# Tuning an antibody against a DUF4926 protein

Here is our target, a DUF4926 domain-containing protein from Sphingobacteriia: MDELVDKVVMVHPNLTQDPANRQGQTGSITNVVHENDEVFVRFDDNNIGLYSSDALFLLKPASLILESLRSAIYGIDYLDSKDIVGILDVYALQASGQIKEALKLAIRNETVRIASIVFVDDWIDRGYTDEQDRGQSPNIGR

And here is our starting antibody Fv: VH: EVQLLESGGGLVQPGGSLRLSCAASGFPIEDFKGNWVRQAPGKGLEWVSSIKKRTGSTYYADSVKGRFTISRDNSKNTLYLQMNSLRAEDTAVYYCAGKIKFEVRPVWGQGTTVTVSS VL: DIQMTQSPSSLSASVGDRVTITCRSSQRILLALNWYQQKPGKAPKLLIFVASNLNSGVPSRFRGSGSETDFTLTISGLQPEDSATYYCQQSNSLPFTFGGGTKVEIK

The predicted pose of the binder on its target:
Amino acid sequence: MDELVDKVVMVHPNLTQDPANRQGQTGSITNVVHENDEVFVRFDDNNIGLYSSDALFLLKPASLILESLRSAIYGIDYLDSKDIVGILDVYALQASGQIKEALKLAIRNETVRIASIVFVDDWIDRGYTDEQDRGQSPNIGR
Amino acid sequence: EVQLLESGGGLVQPGGSLRLSCAASGFPIEDFKGNWVRQAPGKGLEWVSSIKKRTGSTYYADSVKGRFTISRDNSKNTLYLQMNSLRAEDTAVYYCAGKIKFEVRPVWGQGTTVTVSS
Amino acid sequence: DIQMTQSPSSLSASVGDRVTITCRSSQRILLALNWYQQKPGKAPKLLIFVASNLNSGVPSRFRGSGSETDFTLTISGLQPEDSATYYCQQSNSLPFTFGGGTKVEIK
């Protein structure tokens, strides 16, 4: 009954050691061992990799991605048009069920990444910052 | 380049106290999923205590609950094991071991020896 | 608590032999099992994690297999430097527990 099972994740692209050699690849969570912080990820070739939760990314809920965009439009943060388009593209891909494509797009731009993705360990703790709850914080990313 | 160095072991009388230190280098201790594991002379390995990175929650083997305390000091980049009410069966080499950020493979220190004898 | 039963407790074999060490858990642990090698006076060295994944720098003559409750470490082509004690360890649930060890001697 783990809420994380079946969620699509991306392996942190900059891991220095990954026995499965999946840096930057997407897969689906198949099992979580919370006591030892072990997350099992199945990739497209059906092979399984093992990761700590801080090595994996998820998309934020679509509502939170949209709230980030609304905050920027109303002048709370400066975002150029490229960043706004990037966030909208991630939101649209997510809404159409193209989660892997959304993750791949989100990682390419730091502003889009901060607005749209979260580490799995932060998801578990619900420790990612909702910009509405906390106000403006430019250094949320890892 | 990643290293764990234990210290603070020694000879102590039953009922005494000792604090073990595990100095980390090459990574920040606040990201460390830390454990203490011990090995009595001529015996196998026994897990003693864990501290989780995210919550700081602490866990103990039944044999040491109420007597031992695991902690960390981020400013000194060090993990500790405070051992109180020591008993002869606590005699062992104590290892610091754990997982650094992003990794599932543990790193191990070289151990420090605790001898509890009257 | 999950008990880990390791066998044999010791073995003696010649260079080039295939040796097999078994580890059985008292409860299902899926794939949450590690294998360690320990030489006298040294800290344990991780060989295999998650039942079958070879740790970086470990020779390919080491192989882990098994799932659920029955696990095996195999050394194909035993070398003089493999003389050590080997431990299995479950990482499924606290308290983390180790097998009793298998001492491997050359000759």
């Amino acid at each position: 009954m783990d809420e994380l099972v079946d969620k699509v994740v991306m392996v942190h692209p900059n891991l220095t050691q990954d026995p499965a050699n999946r840096q930057g690849q997407t897969g689906s969570i198949t099992n979580v061992v919370h006591e030892n912080d072990e997350v099992f990820v199945r990739f497209d070739d059906n092979n399984i990799g093992l990761y700590s939760s801080d090595a994996l990314f998820l998309l934020k809920p679509a509502s939170l991605i949209l709230e980030s965009l609304r905050s920027a439009i109303y002048g709370i943060d400066y975002l150029d048009s490229k960043d706004i388009v990037g966030i909208l593209d991630v939101y649209a891909l997510q809404a159409s069920g193209q989660i892997k494509e959304a993750l791949k797009l989100a990682i390419r731009n730091e502003t889009v990444r901060i607005a749209s993705i979260v580490f799995v360990d932060d998801w578990i703790d619900r420790g990612y910052t909702d910009e509405q709850d906390r106000g403006q914080s430019p250094n949320i990313g890892r | 380049e990643v290293q764990l160095l234990e210290s603070g072991g020694g000879l102590v009388q039953p009922g005494g106290s000792l604090r073990l230190s595990c100095a980390a280098s090459g990574f920040p201790i606040e990201d460390f999923k830390g454990n203490w594991v011990r090995q009595a002379p001529g015996k196998g390995l026994e897990w003693v205590s864990s501290i989780k990175k995210r919550t700081g929650s602490t866990y103990y083997a039944d044999s040491v609950k109420g007597r031992f305390t695991i902690s960390r000091d981020n400013s000194k980049n060090t993990l500790y094991l405070q051992m109180n009410s020591l008993r002869a069966e606590d005699t062992a080499v104590y290892y610091c071991a754990g997982k650094i950020k992003f990794e599932v493979r543990p790193v191990w220190g070289q151990g420090t020896t605790v001898t509890v004898s009257s | 608590d999950i008990q880990m039963t390791q066998s044999p407790s010791s073995l003696s074999a010649s260079v080039g032999d295939r040796v097999t060490i078994t580890c059985r858990s008292s409860q299902r642990i899926l794939l949450a099992l590690n294998w360690y090698q320990q030489k006298p006076g040294k800290a344990p060295k991780l060989l295999i994690f998650v039942a079958s994944n070879l740790n970086s720098g470990v020779p390919s003559r080491f192989r882990g297999s098994g799932s659920e409750t029955d696990f095996t470490l195999t050394i194909s082509g035993l070398q003089p430097e493999d003389s050590a004690t080997y431990y299995c360890q479950q990482s499924n649930s606290l308290p983390f527990t180790f097998g009793g060890g298998t001492k491997v001697e050359i000759k």

Numbering is sequential along each chain; H: and L: mark the antibody's heavy and light chains, and unprefixed residues belong to the target. Every structure and binding outcome you'll see is computed rather than measured.

The site is rich in acids, including Glu35, Asp37, Glu38, Asp54, Asp121 and Asp125. Alongside them lie nonpolar side chains such as Leu15, Pro19, Phe40 and Leu50, and the amides of Gln17 and Asn36. We compare each mutant with the current lead, initially the starting antibody.

## 1. H:R105S

This CDR-H3 substitution is predicted to diminish binding sharply. H:Arg105 hydrogen-bonds to Gln17, whereas with serine the antibody has no reliable placement. Perhaps arginine's reach or charge matters beside this acidic surface.

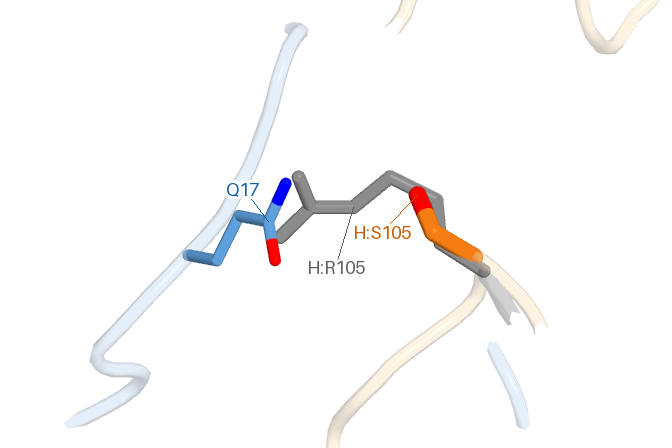
H:R105S beside Gln17, with the old side chain gray, the new one orange and target residues blue. Throughout, dashed lines are the polar contacts of just the one model drawn; the text follows the consensus of the predictions, so the two can differ.

## 2. H:F102S, H:R105K, L:S91V

Together, these are predicted to bind far worse. H:Phe102 nestles against His12, Leu15, Asp54 and Ala55, while L:Ser91 touches Asn36. Serine would leave much of phenylalanine's space empty, and lysine keeps arginine's charge without its forked tip. The mutant's position is uncertain, and we can't apportion blame.

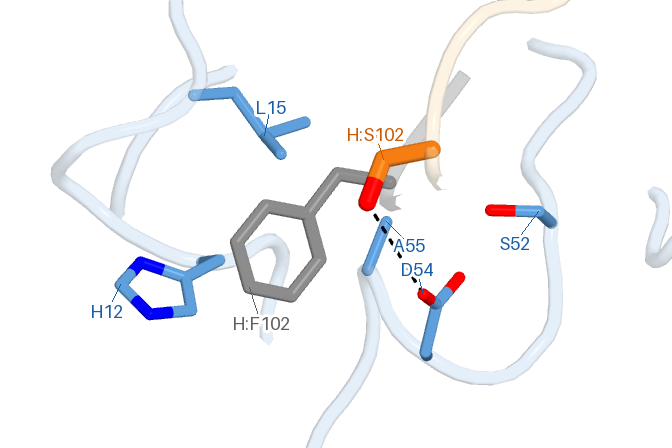
H:F102S with His12, Leu15, Ser52, Asp54 and Ala55.

## 3. L:L30Y

Tyrosine at this CDR-L1 position is computed to be unfavorable. L:Leu30 only grazes Asn31, and the mutant yields no dependable structure of the complex. The ring may be too bulky, though the contacts don't establish that.

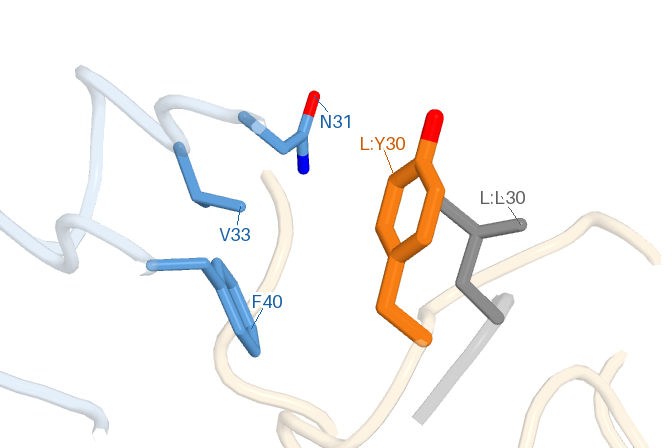
L:L30Y near Asn31, Val33 and Phe40.

## 4. H:R105T, L:S93T, L:F96S

We get a large predicted drop in binding. The trio replaces the arginine bonded to Gln17, enlarges a serine skimming Glu35, and removes a ring resting on Asn36. With no clear docking arrangement, any of them could be responsible.

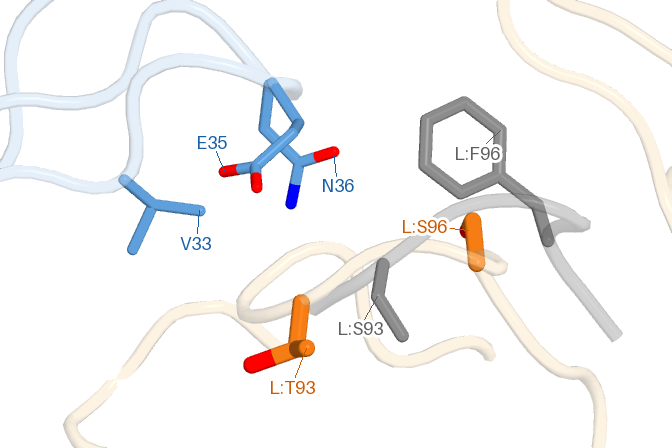
L:F96S and L:S93T near Val33, Glu35 and Asn36.

## 5. H:K99F

This mutant is predicted to bind much worse. From CDR-H3, H:Lys99 hydrogen-bonds to Asn36's backbone and side chain and forms a salt bridge with Glu38. Phenylalanine can do neither, which plausibly explains why the complex becomes ill-defined.

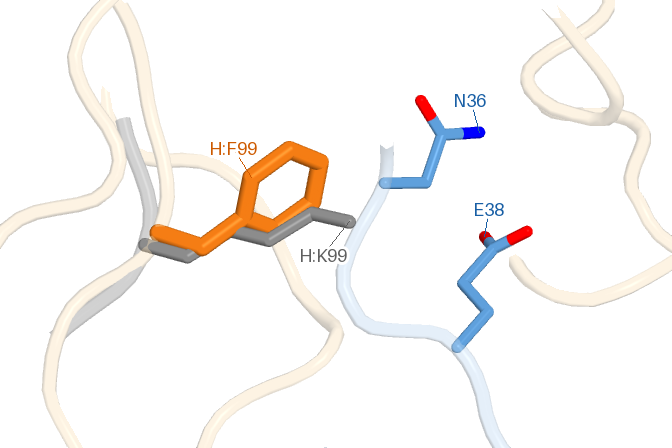
H:K99F beside Asn36 and Glu38.

## 6. H:F102T

Threonine is computed to be strongly unfavorable, leaving the binding geometry unresolved. H:Phe102 fills the space by His12 and Leu15 while its backbone bonds to Ser52 and Asp54. A short, polar side chain probably can't provide that packing.

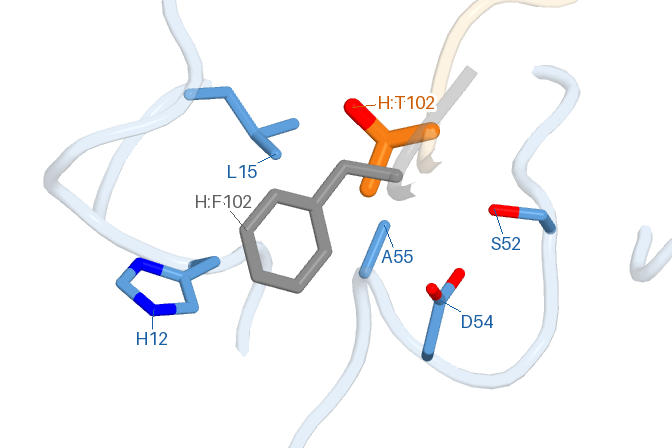
H:F102T with His12, Leu15, Ser52, Asp54 and Ala55.

## 7. L:N92L

Leucine here in CDR-L3 is predicted to diminish binding. L:Asn92 merely brushes Val33 and Glu35, and the mutant can't be placed with confidence. Such faint contacts don't explain the loss.

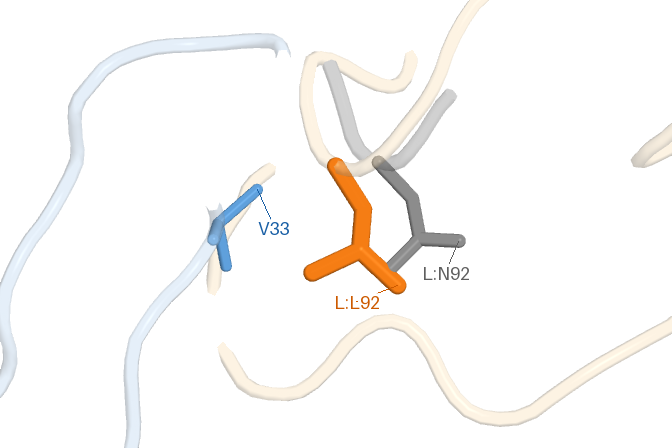
L:N92L beside Val33.

## 8. H:K33S

This CDR-H1 substitution is predicted to boost binding, and becomes the current lead. H:Lys33 packs against Asp37 and forms a salt bridge with it; serine makes no lasting contact. But look next door: H:Lys53 picks up the bridge to Asp37, while H:Arg54 stops packing against Asp125. One reading is that the original lysine is redundant among so many positive neighbors.

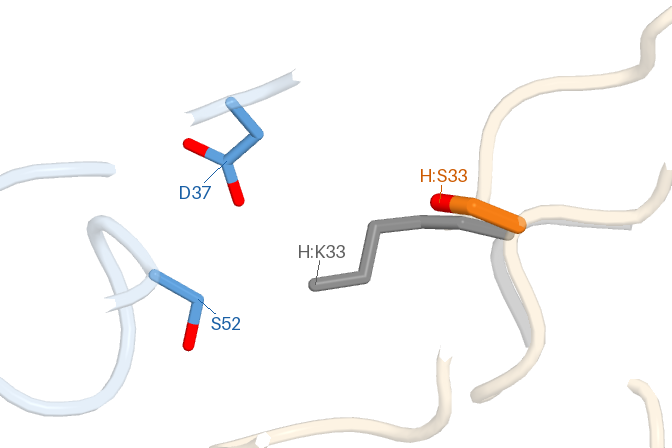
H:K33S near Asp37 and Ser52.

## 9. H:F102Y, H:R105P, L:L94I

The combination is predicted to bind far worse, with no trustworthy orientation. Tyrosine adds a hydroxyl to the ring by Leu15, proline constrains CDR-H3 near Gln17, and isoleucine reshapes a residue that packs against Glu35 and bonds to it through the backbone. We can't separate their effects.

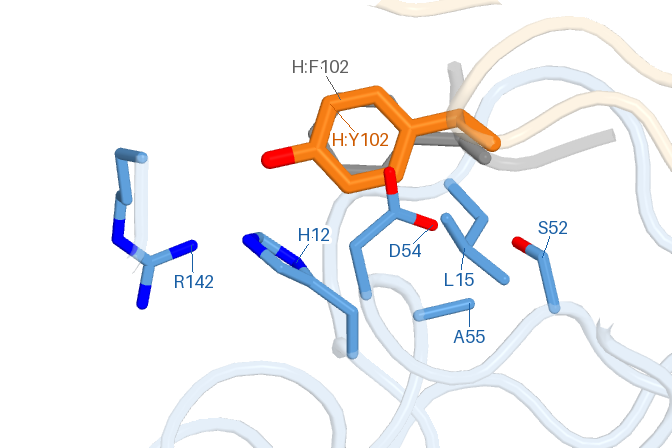
H:F102Y with His12, Leu15, Ser52, Asp54, Ala55 and Arg142.

## 10. H:R105M

Methionine is predicted to diminish binding greatly, and the docking becomes uncertain. Notice that in the current lead H:Arg105 hardly reaches Gln17, so that contact is a poor explanation. Length alone seems insufficient; arginine may contribute through its charge or by shaping the loop.

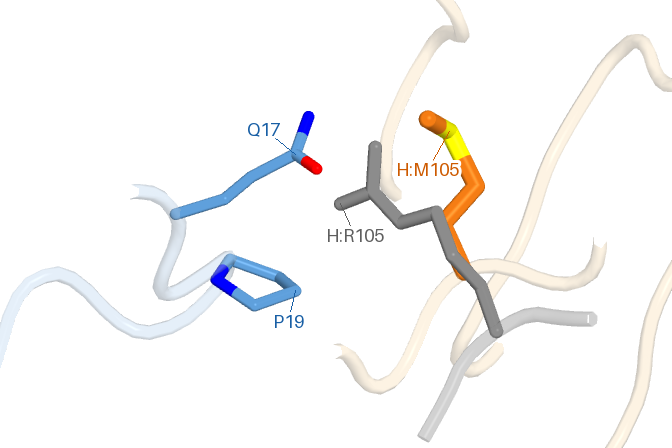
H:R105M near Gln17 and Pro19.

## 11. L:F49I, L:S91N, L:L94N

These are computed to be unfavorable together. Framework residue L:Phe49 lies against Pro19, L:Ser91 touches Asn36 and hydrogen-bonds to Glu38, and L:Leu94 contacts Glu35. The mutant has no well-defined fit; reduced nonpolar packing is one possible cause.

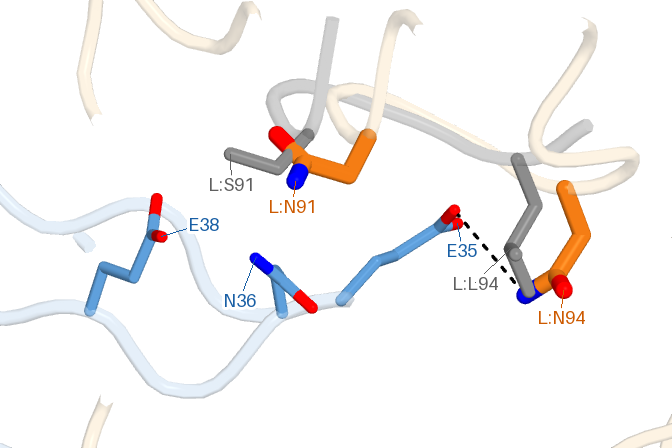
L:S91N and L:L94N near Glu35, Asn36 and Glu38.

## 12. H:F102M, L:L30I, L:N92Y

This mutant is predicted to bind better, so we carry all three forward. H:Met102 preserves phenylalanine's packing and its backbone bond to Asp54, suggesting that a long, nonpolar chain can replace the ring. L:Ile30 keeps Asn31 and adds Phe40. Where asparagine made only glancing contact, L:Tyr92 packs against Val33 and Phe40, and its backbone bonds to Asn36.

Elsewhere, H:Glu103 and the H:Val104 backbone engage Gln17, and L:Leu31 meets Ile48, although H:Lys99 loses its bridge to Glu38. Better coverage of Phe40 is a tempting explanation, but no single substitution can claim the credit.

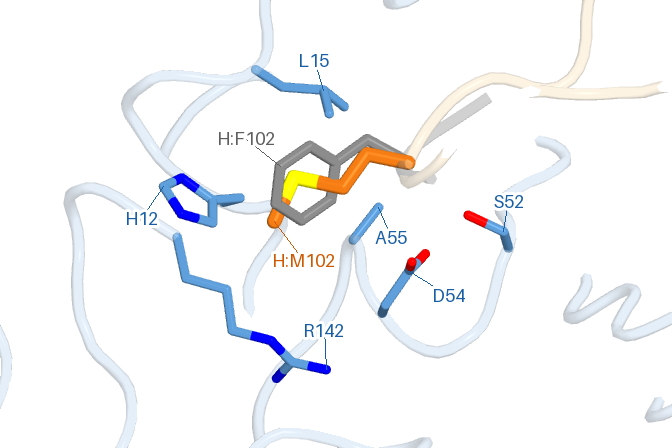
H:F102M with His12, Leu15, Ser52, Asp54, Ala55 and Arg142.

## 13. H:R54K

Predicted binding is essentially unchanged, so we keep arginine. Either side chain at this CDR-H2 position forms salt bridges with Asp121, Asp122 and Asp125. Lysine avoids a close approach to the like-charged Arg126, and H:Lys99 regains Glu38, without net benefit. Positive charge seems to suffice here.

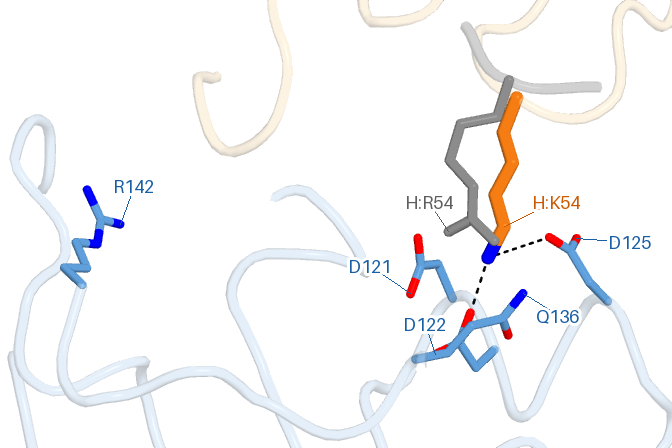
H:R54K with Asp121, Asp122, Asp125, Gln136 and Arg142.

## 14. H:S33Q

Glutamine is computed to be favorable, giving us a new lead. Where serine has no steady partner, H:Gln33 hydrogen-bonds to Glu35's backbone, and H:Tyr59 now packs against Glu35 too. The amide apparently offers useful reach without restoring lysine's charge.

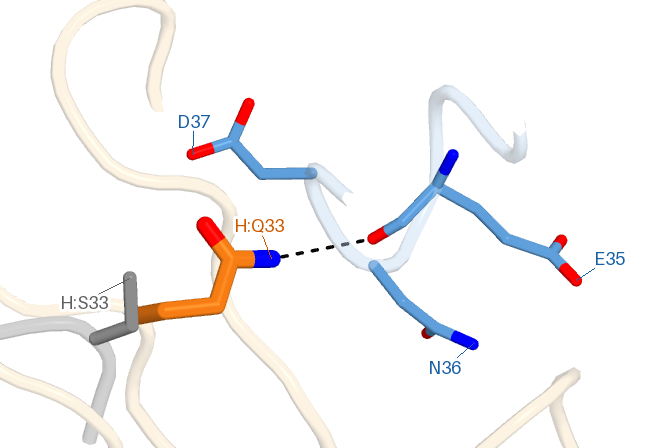
H:S33Q near Glu35, Asn36 and Asp37.

## 15. L:A32V, L:S91A, L:F96Q

This set is computed to be about neutral, and the current lead stays. L:Val32 packs against Glu38, Phe40 and Leu50, which alanine only skims. L:Ala91 makes a backbone bond to Asn36, but L:Gln96 gives up most of phenylalanine's contact there. Meanwhile L:Leu94 gains Asn36, and L:Tyr92 bonds to Asn31 as L:Ile30 leaves it. Gains and losses may cancel.

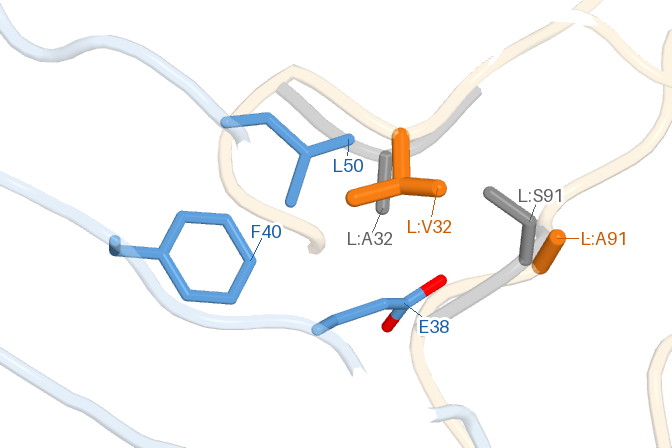
L:A32V and L:S91A near Glu38, Phe40 and Leu50.

## 16. L:F49Y

The mutant is predicted to bind about as well, so we retain phenylalanine. Both rings rest on Pro19, and tyrosine also touches Gln17. Its hydroxyl seems tolerated but unnecessary.

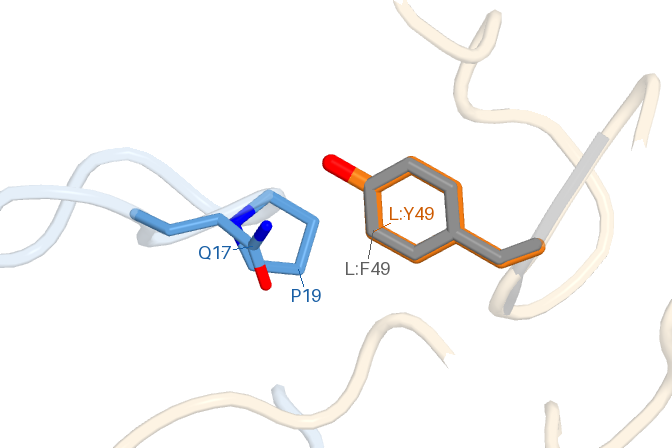
L:F49Y beside Gln17 and Pro19.

## What this target wants

Our best design comes from mutant 14 and carries H:K33Q, H:F102M, L:L30I and L:N92Y. It has a confidently modelled interface and is predicted to bind far better than the starting antibody.

Here is its sequence: VH: EVQLLESGGGLVQPGGSLRLSCAASGFPIEDFQGNWVRQAPGKGLEWVSSIKKRTGSTYYADSVKGRFTISRDNSKNTLYLQMNSLRAEDTAVYYCAGKIKMEVRPVWGQGTTVTVSS VL: DIQMTQSPSSLSASVGDRVTITCRSSQRIILALNWYQQKPGKAPKLLIFVASNLNSGVPSRFRGSGSETDFTLTISGLQPEDSATYYCQQSYSLPFTFGGGTKVEIK

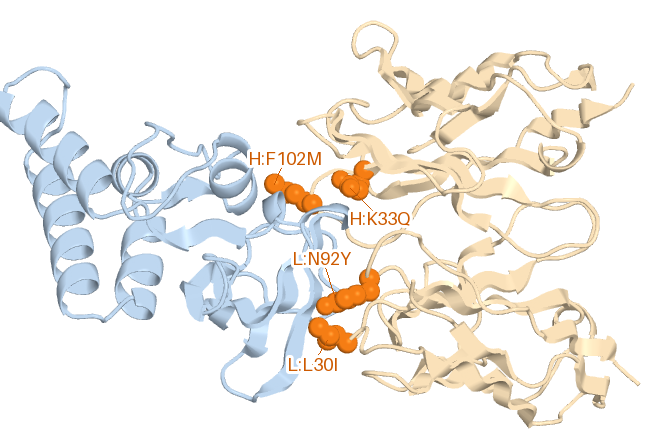
The final complex, with the target pale blue, the antibody pale orange and side chains that differ from the start as orange spheres.

So what do the predictions favor? First, well-placed positive charge: H:Lys99 at Asn36 and Glu38, H:Lys53 at Asp37 and Asp54, and arginine or lysine at H:54 facing Asp122 and Asp125. At H:33, though, they prefer a neutral glutamine reaching Glu35's backbone.

Second, they favor fitted packing: methionine or phenylalanine at H:102 against His12 and Leu15, H:Val104 against Leu50 and Tyr51, and an aromatic ring at L:49 on Pro19. L:Ile30 and L:Tyr92 cover Phe40, although their support comes only from a combined change.

Finally, they favor keeping H:Arg105 near Gln17, since every mutant replacing it is predicted to bind far worse. They also argue against small polar residues at H:102, phenylalanine at H:99, tyrosine at L:30 and leucine at L:92.